# Fitting a minibinder to the hydrophobic patch and polar rim of Vps25

The problem at this site is how to cover exposed isoleucine, phenylalanine and proline side chains while accommodating the glutamines and charged residues around them. Burying nonpolar surface is generally favorable, but polar groups that lose their water need new partners. The target is vacuolar protein-sorting-associated protein 25 (Vps25) from Mucoromycota, and the binder is a 65-residue helical miniprotein.

Target sequence: MSSREFEFPAIHDFPPFYTRQPTETTWQSQAQQWMDLILQYARHHRMFTLSLHQATSPGESPLFENARLQRRLSEETLQEIVELMVQQGTAKWDNGKSQALLFWHKAEDWAEILLQWVNKCGLNNTIVTFYEITQGDLAVDQEFYGMPASVLQVCLQVLVKRGVAQIFKGSGDSDDMGIKFFQ

Starting binder: MNMTREELRKEIKKMWDEAGPKTWQEHFNVFKAAREFGRKASKEPGELEEKVPEIIEEIYKEEQK

Modelled complex:
């Protein structure tokens, strides 16, 4: 499964796909197809973050550049697309607008996935570290494995707001942080 | 079938013009049909199909003038 190469859709070979379309209805369709493609690609590669400048630099990304066509999406157009993703809850700006967090499951859906894992593993009412969630032996087969702390924190805040979990801060970096899921 | 690039371009241009008012979706549908046509017309893998994006780009640029 994970060794399979990502199959790009036909529109990735359509040269006008790489030029921001001038009419609003055409732009909306173009942008939606880029947003869908970004999320499919990110899920396939377990990619949680996107550096806009780096990703649109020559030779850097097979997603945003088609070398055979000699076409590459501009950083300006990608920024417009990510802004739409933020409005839809599938991305969040990080580090200003130079980097985006990608939510190929929405934060609320990630929260539910985490709750199901906690229940299945019997981890309710214990303090679970961020390390155990993202890199621990019990999590190795889960879609959130490898998730950066910044994305995890957004997802866990959903549960904290609902009153079904509490985050505990340690000293130092995010590896010292933990969360307790109630019940 | 031993179709030249010029013959392929003529067929694709015909498909393109027959689409009528050119919405984004109609342009993309023509592109998909042209790729399928090129794939079926190829004697060797990718021979004509690989030329289709270049041809579509030429036609598209002519219309953007």
């Amino acid at each position: 499964m994970s060794s399979r190469e990502f199959e790009f859709p036909a529109i990735h070979d359509f040269p006008p796909f790489y030029t921001r379309q001038p009419t609003e209805t055409t732009w909306q369709s173009q942008a939606q197809q880029w947003m869908d493609l970004i999320l499919q690609y990110a899920r396939h590669h377990r990619m949680f973050t996107l550096s806009l400048h780096q990703a649109t630099s020559p030779g850097e990304s097979p997603l945003f550049e088609n070398a055979r066509l000699q076409r590459r999406l501009s950083e300006e157009t990608l920024q417009e697309i990510v802004e739409l993703m933020v409005q839809q809850g599938t991305a969040k700006w990080d580090n200003g607008k130079s980097q985006a967090l990608l939510f190929w499951h929405k934060a609320e859906d990630w929260a539910e996935i985490l709750l199901q894992w906690v229940n299945k593993c019997g981890l309710n009412n214990t303090i679970v570290t961020f390390y155990e969630i993202t890199q621990g032996d019990l999590a190795v087969d889960q879609e959130f494995y490898g998730m950066p702390a910044s994305v995890l924190q957004v997802c866990l805040q959903v549960l904290v707001k609902r009153g079904v979990a509490q985050i505990f801060k340690g000293s130092g970096d995010s590896d010292d942080m933990g969360i307790k899921f109630f019940q | 079938m031993n179709m030249t690039r010029e013959e392929l371009r003529k067929e694709i241009k015909k498909m393109w013009d027959e689409a009528g008012p050119k919405t984004w979706q109609e342009h993309f549908n023509v592109f998909k049909a042209a790729r399928e046509f090129g794939r079926k017309a190829s004697k060797e893998p990718g021979e004509l199909e690989e030329k289709v994006p270049e041809i579509i780009e030429e036609i598209y640029k002519e219309e953007q003038k």

Every structure and binding outcome here is predicted rather than measured. The binder meets the target with helices 2 and 3, and each round applies two script-chosen replacements to the running best.

## Helix 2 and the hydrophobic patch

Round 1 tries W24→Y and F28→V. Binder W24 lies against target I11, F14, P16, F17, Q21, T26 and Q30, while binder F28 covers target A10, I11 and F14. After these replacements, the binder shows a large gain in predicted affinity over the start, and both carry forward.

The tyrosine loses target P16, F17 and Q21 but reaches S29, and the valine keeps target I11 and F14. Binder Q25 gains a hydrogen bond to target Q33, and binder Y60 meets target F14. Perhaps the smaller valine lets the helix seat better, though neither replacement is tested alone.

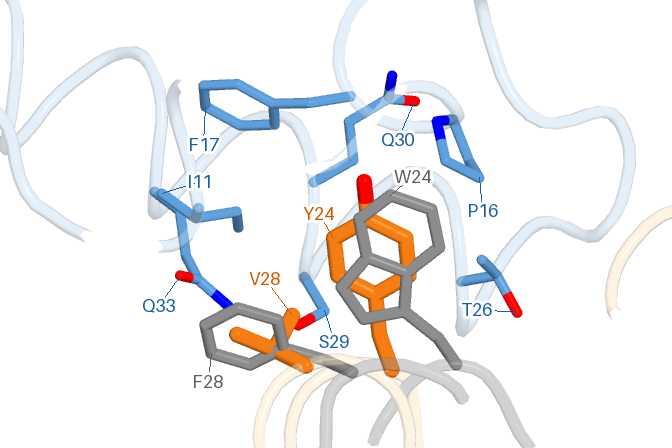
W24→Y and F28→V near target I11, F17 and Q30, with old side chains gray, new ones orange and target residues blue. Each close-up shows one of several predicted models, with close polar atoms joined by dashes; a bond that most other predictions lack is treated as absent in the text.

Round 2 pairs H27→M with V28→P. Binder H27 only grazes target F14, while the valine rests on target I11 and F14. When the pair is introduced, predicted binding declines sharply, and the running best stands. No reliable bound arrangement emerges. Proline is the natural suspect, since it breaks backbone hydrogen bonding within a helix.

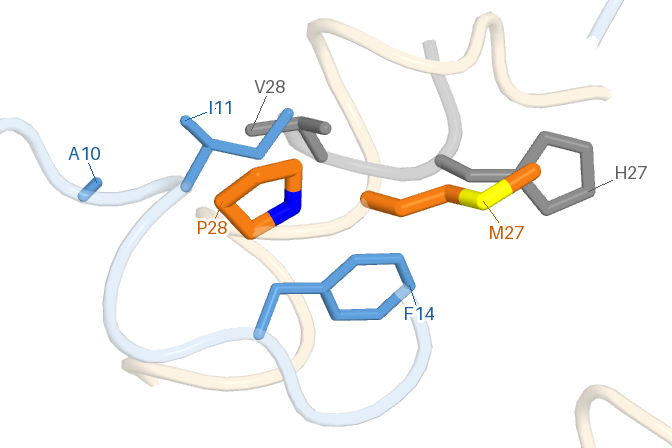
V28→P and H27→M beside target A10, I11 and F14.

Round 3 makes Y24→F and V28→G. Both old residues touch target I11 and F14, and the tyrosine also reaches target T26, S29 and Q30. When you put these in, expected affinity falls steeply, so neither stays. The binder cannot be placed with confidence. Glycine probably costs both packing and helix stability, although the missing tyrosine hydroxyl may matter too.

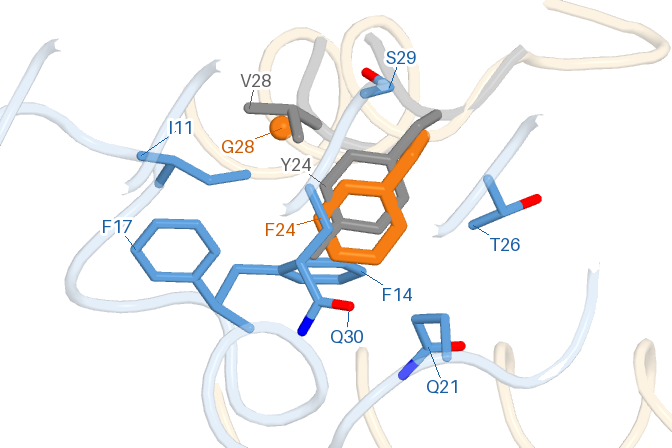
Y24→F and V28→G among target I11, F14, T26 and Q30.

Round 4 brings Y24→W and Q25→L, changing that same tyrosine and the glutamine that hydrogen-bonds to target Q33. Afterward, the binder shows a gain in modelled affinity and becomes the running best.

The tryptophan keeps the tyrosine's partners, recovers target P16, F17 and Q21, and forms its own hydrogen bond to target Q33. The leucine merely brushes target S29 and Q33. The broad indole ring, which offers both nonpolar surface and a hydrogen bond donor, plausibly suits this mixed part of the site.

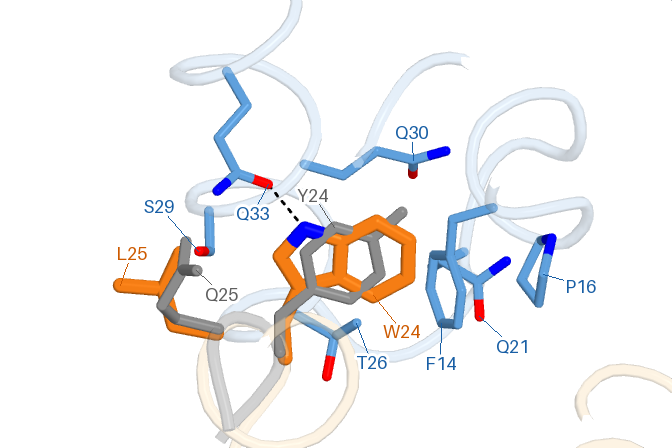
Y24→W and Q25→L with target F14, P16, Q21 and Q33.

Round 5 tests L25→Q and E44→V. The leucine has only those glancing contacts, and binder E44 sits in a loop with no lasting hold on the target. When these enter the running best, computed binding improves, and both are kept.

Binder Q25 regains its hydrogen bond to target Q33, while the valine finds no steady partner. A polar amide seems the better match at this edge, but an indirect effect from the loop cannot be excluded.

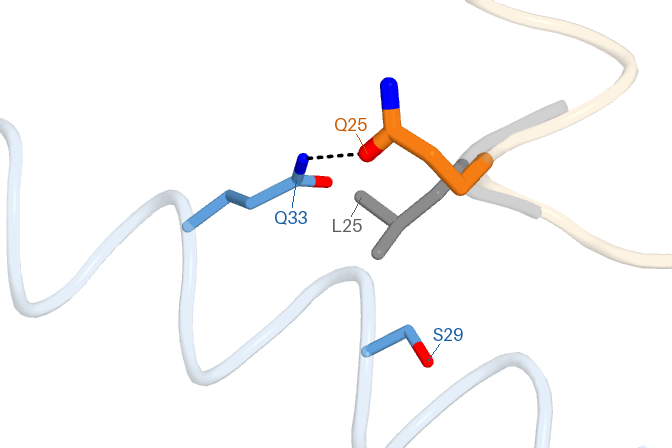
L25→Q next to target S29 and Q33.

Round 6 combines W24→K with Y60→L. The tryptophan spans the patch and bonds to target Q33, while the tyrosine, on helix 3, lies against target P16 and Q21 and hydrogen-bonds to the latter. When you make both replacements, predicted affinity drops heavily, and they are discarded. There is no trustworthy complex to inspect. Removing two aromatic rings and putting a charge against nonpolar surface could each contribute.

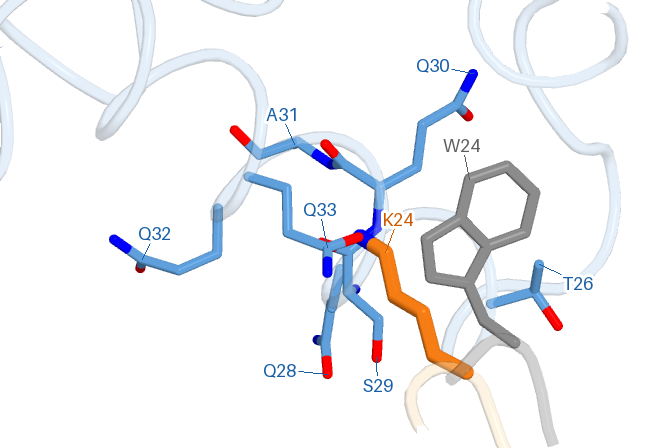
W24→K near target T26, S29, Q30 and Q33, with the variant laid onto the earlier design's pose.

## The charged rim

Round 7 makes E50→S and E57→R on helix 3. Binder E50 has no consistent target contact, whereas binder E57 rests on target P15 and forms a salt bridge with target R71. After the change, the binder shows a large loss in expected affinity, leaving the running best in place.

The serine remains unengaged. The arginine still touches target P15 but brings positive charge close to target R71. Trading attraction for repulsion likely explains the loss, even though binder K61 no longer sits near that same target arginine.

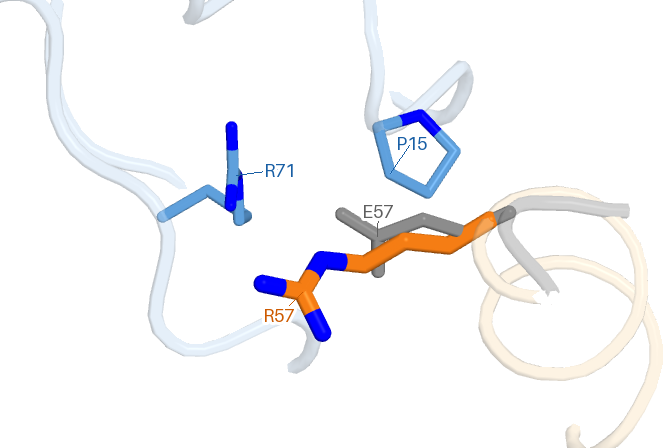
E57→R alongside target P15 and R71.

Round 8 tries E50→G and E57→N, again replacing the free glutamate and the one paired with target R71. With these introduced, predicted binding declines, and neither is retained.

The glycine backbone hydrogen-bonds to target R68. The asparagine touches target P15 and L69 and hydrogen-bonds to target R71 and the L69 backbone. Other contacts shift too: binder P53 leaves target P15 and L69 for D13, and binder I56 loses target F14 as binder W16 gains it. The new contacts apparently do not repay the lost salt bridge and original packing.

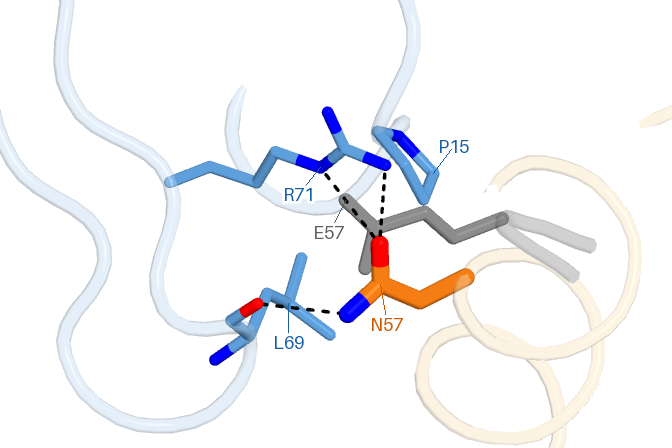
E57→N with target P15, L69 and R71, the old binder laid onto the new pose.

Round 9 pairs R35→Y with E50→Q. Binder R35, on helix 2, forms a salt bridge with target D13, and the glutamate has no regular partner. When you put these in, modelled affinity falls a long way, so both are dropped. The tyrosine only skims target D13 and R68, and the glutamine adds no stable contact. The missing charge pair is the likeliest cause.

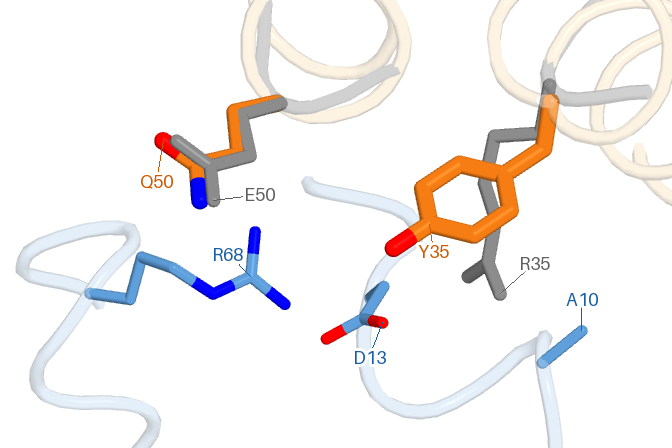
R35→Y and E50→Q with target A10, D13 and R68.

## The helix faces around target F14 and P15

Round 10 introduces W24→Y and F31→I. The tryptophan has its broad footprint on the patch, and binder F31 lies against target D13 and F14. After these replacements, the binder shows a large predicted loss in affinity, and the running best is unchanged.

No dependable binding geometry results. Because tyrosine at binder position 24 gives a defined interface in round 1, suspicion falls on the isoleucine or on the combination. A branched side chain may cover target F14 less well than a flat ring.

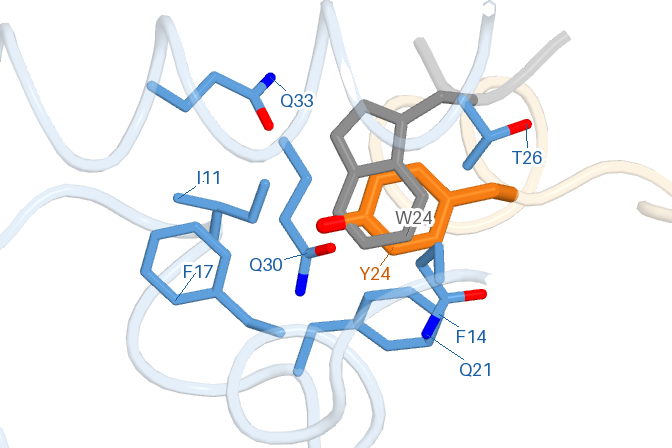
W24→Y among target I11, F14, F17, Q21 and Q33.

Round 11 tests E50→R and E57→N. Of the two glutamates, only the second steadily engages the target, at P15 and R71. When this pair goes into the running best, computed binding declines, and it is set aside. The arginine makes marginal contact with target R68, and the asparagine keeps only target P15. Both asparagine variants thus lose ground with different residues at binder position 50, which points toward the salt bridge.

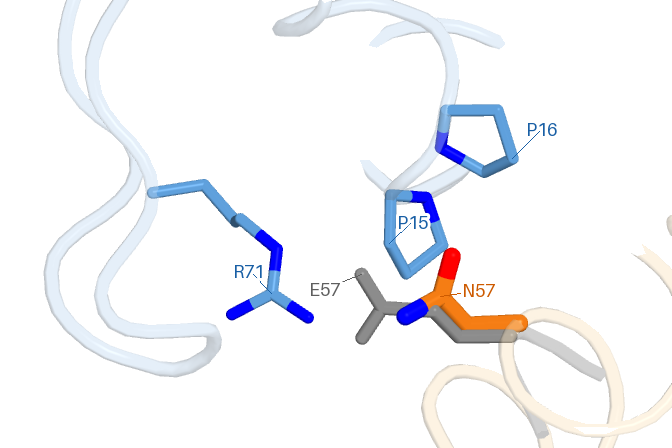
E57→N near target P15, P16 and R71.

Round 12 makes P53→M and I56→T on helix 3. The proline sits against target P15 and L69, and the isoleucine against target F14. When you replace both, expected affinity falls sharply, and neither carries forward.

The methionine contacts target A10 and D13 instead, and the threonine has no persistent partner. Binder R35 gains a salt bridge to target E7, while binder W24 loses target I11 and S29. Changes this widespread suggest that the binder has shifted into a less favorable position.

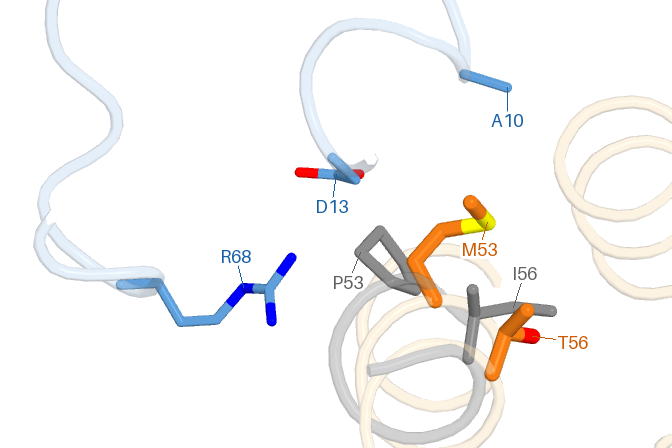
P53→M and I56→T with target A10, D13 and R68, the old binder laid onto the new pose.

Round 13 combines V28→L with E57→D. The valine touches target I11 and F14, and the glutamate target P15 and R71. Afterward, the binder shows roughly the same predicted affinity as the running best, which stays. Both new residues keep those partners, salt bridge included, and binder E54 also pairs with target R71. Small changes in length seem acceptable when the chemistry is preserved.

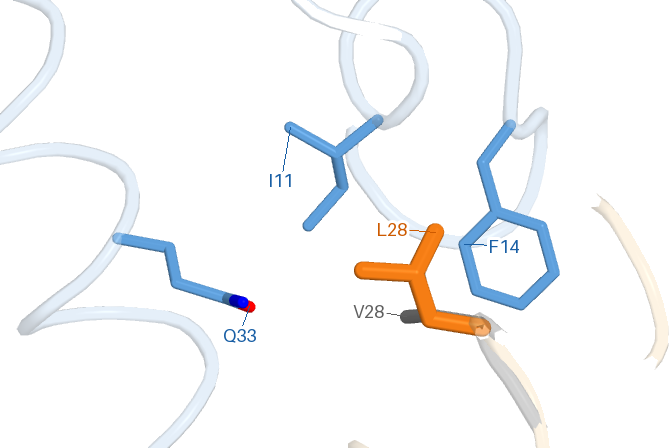
V28→L beside target I11, F14 and Q33.

Round 14 tries V28→T and F31→K. Both old residues lean on target F14, with the valine also on target I11 and the phenylalanine on target D13. When these are introduced, modelled binding declines severely, and the pair is rejected. No convincing complex forms. Although lysine could in principle pair with target D13, making this helix face polar probably removes needed hydrophobic cover.

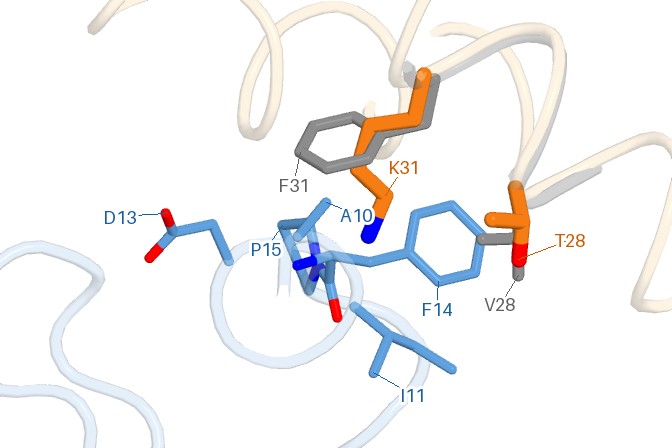
F31→K and V28→T near target I11, D13 and F14, with the variant laid onto the earlier design's pose.

## Helix 3 at target P16 and Q21

Round 15 brings I56→A and Y60→W. The isoleucine meets target F14, and the tyrosine contacts target P16 and Q21, hydrogen-bonding to the latter. When you put these in, predicted affinity roughly holds, and the running best is retained.

The alanine still reaches target F14, and the tryptophan reproduces the tyrosine's contacts, hydrogen bond included. Either ring may serve because both carry a donor, though opposing effects of the two replacements could also cancel.

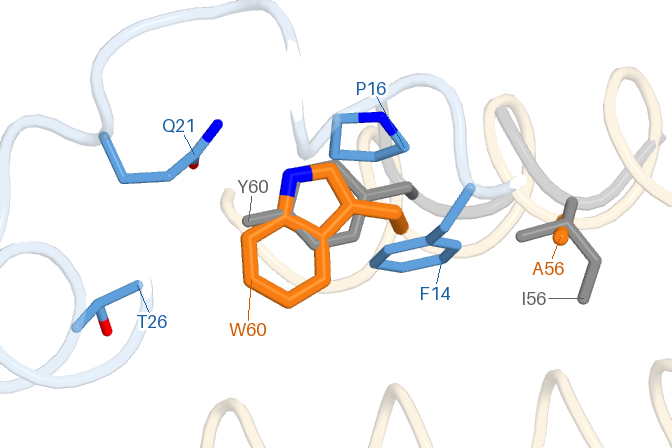
Y60→W and I56→A with target F14, P16, Q21 and T26.

Round 16 pairs E57→W with Y60→L. The glutamate engages target P15 and R71, and the tyrosine target P16 and Q21. After these replacements, the binder shows a loss in computed affinity, so neither is adopted.

The tryptophan lies against target P15, P16 and R71, the leucine keeps only target P16, and binder I56 loses target F14. Nonpolar packing appears not to make up for the salt bridge and hydrogen bond. A complex still forms with this leucine, which suggests that the lysine is the greater problem in round 6.

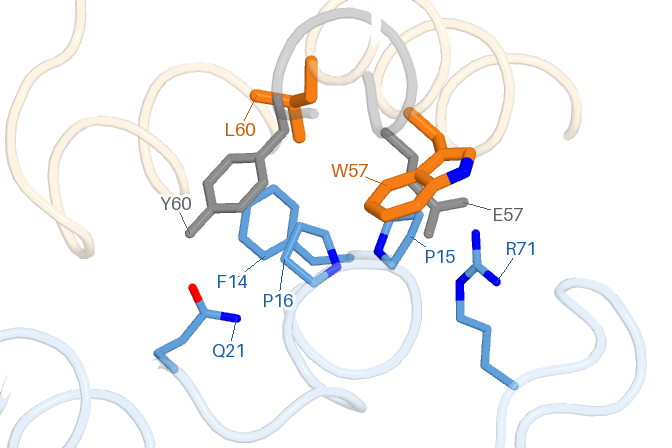
E57→W and Y60→L among target P15, P16, Q21 and R71.

## The whole interface

The best design overall comes from round 5: MNMTREELRKEIKKMWDEAGPKTWQEHVNVFKAAREFGRKASKVPGELEEKVPEIIEEIYKEEQK

Its interface is confidently modelled, and its predicted binding is far better than that of the start, from which it differs only by F28→V and E44→V. Binder V28 is the likelier contributor because it touches the target, but no variant separates the two.

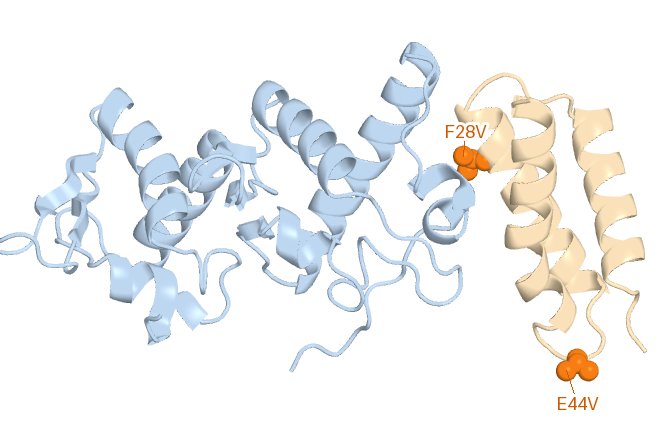
The whole final complex, with the target pale blue, the binder pale orange and side chains that differ from the start as orange spheres.

On binder helix 2, the predictions favor tryptophan at 24 across the hydrophobic patch, a modest aliphatic residue such as valine or leucine at 28, and phenylalanine at 31 against target F14. Beside these, they favor glutamine at 25 for target Q33 and arginine at 35 for target D13.

On binder helix 3, they favor an acid at 57 facing target R71 and an aromatic hydrogen bond donor at 60 for target P16 and Q21, with proline kept at 53 and a nonpolar residue at 56. All of these preferences are inferred from paired replacements. The predictions argue against proline or glycine in the middle of helix 2, lysine over the hydrophobic patch, and removing or reversing the charges that pair with the target's rim.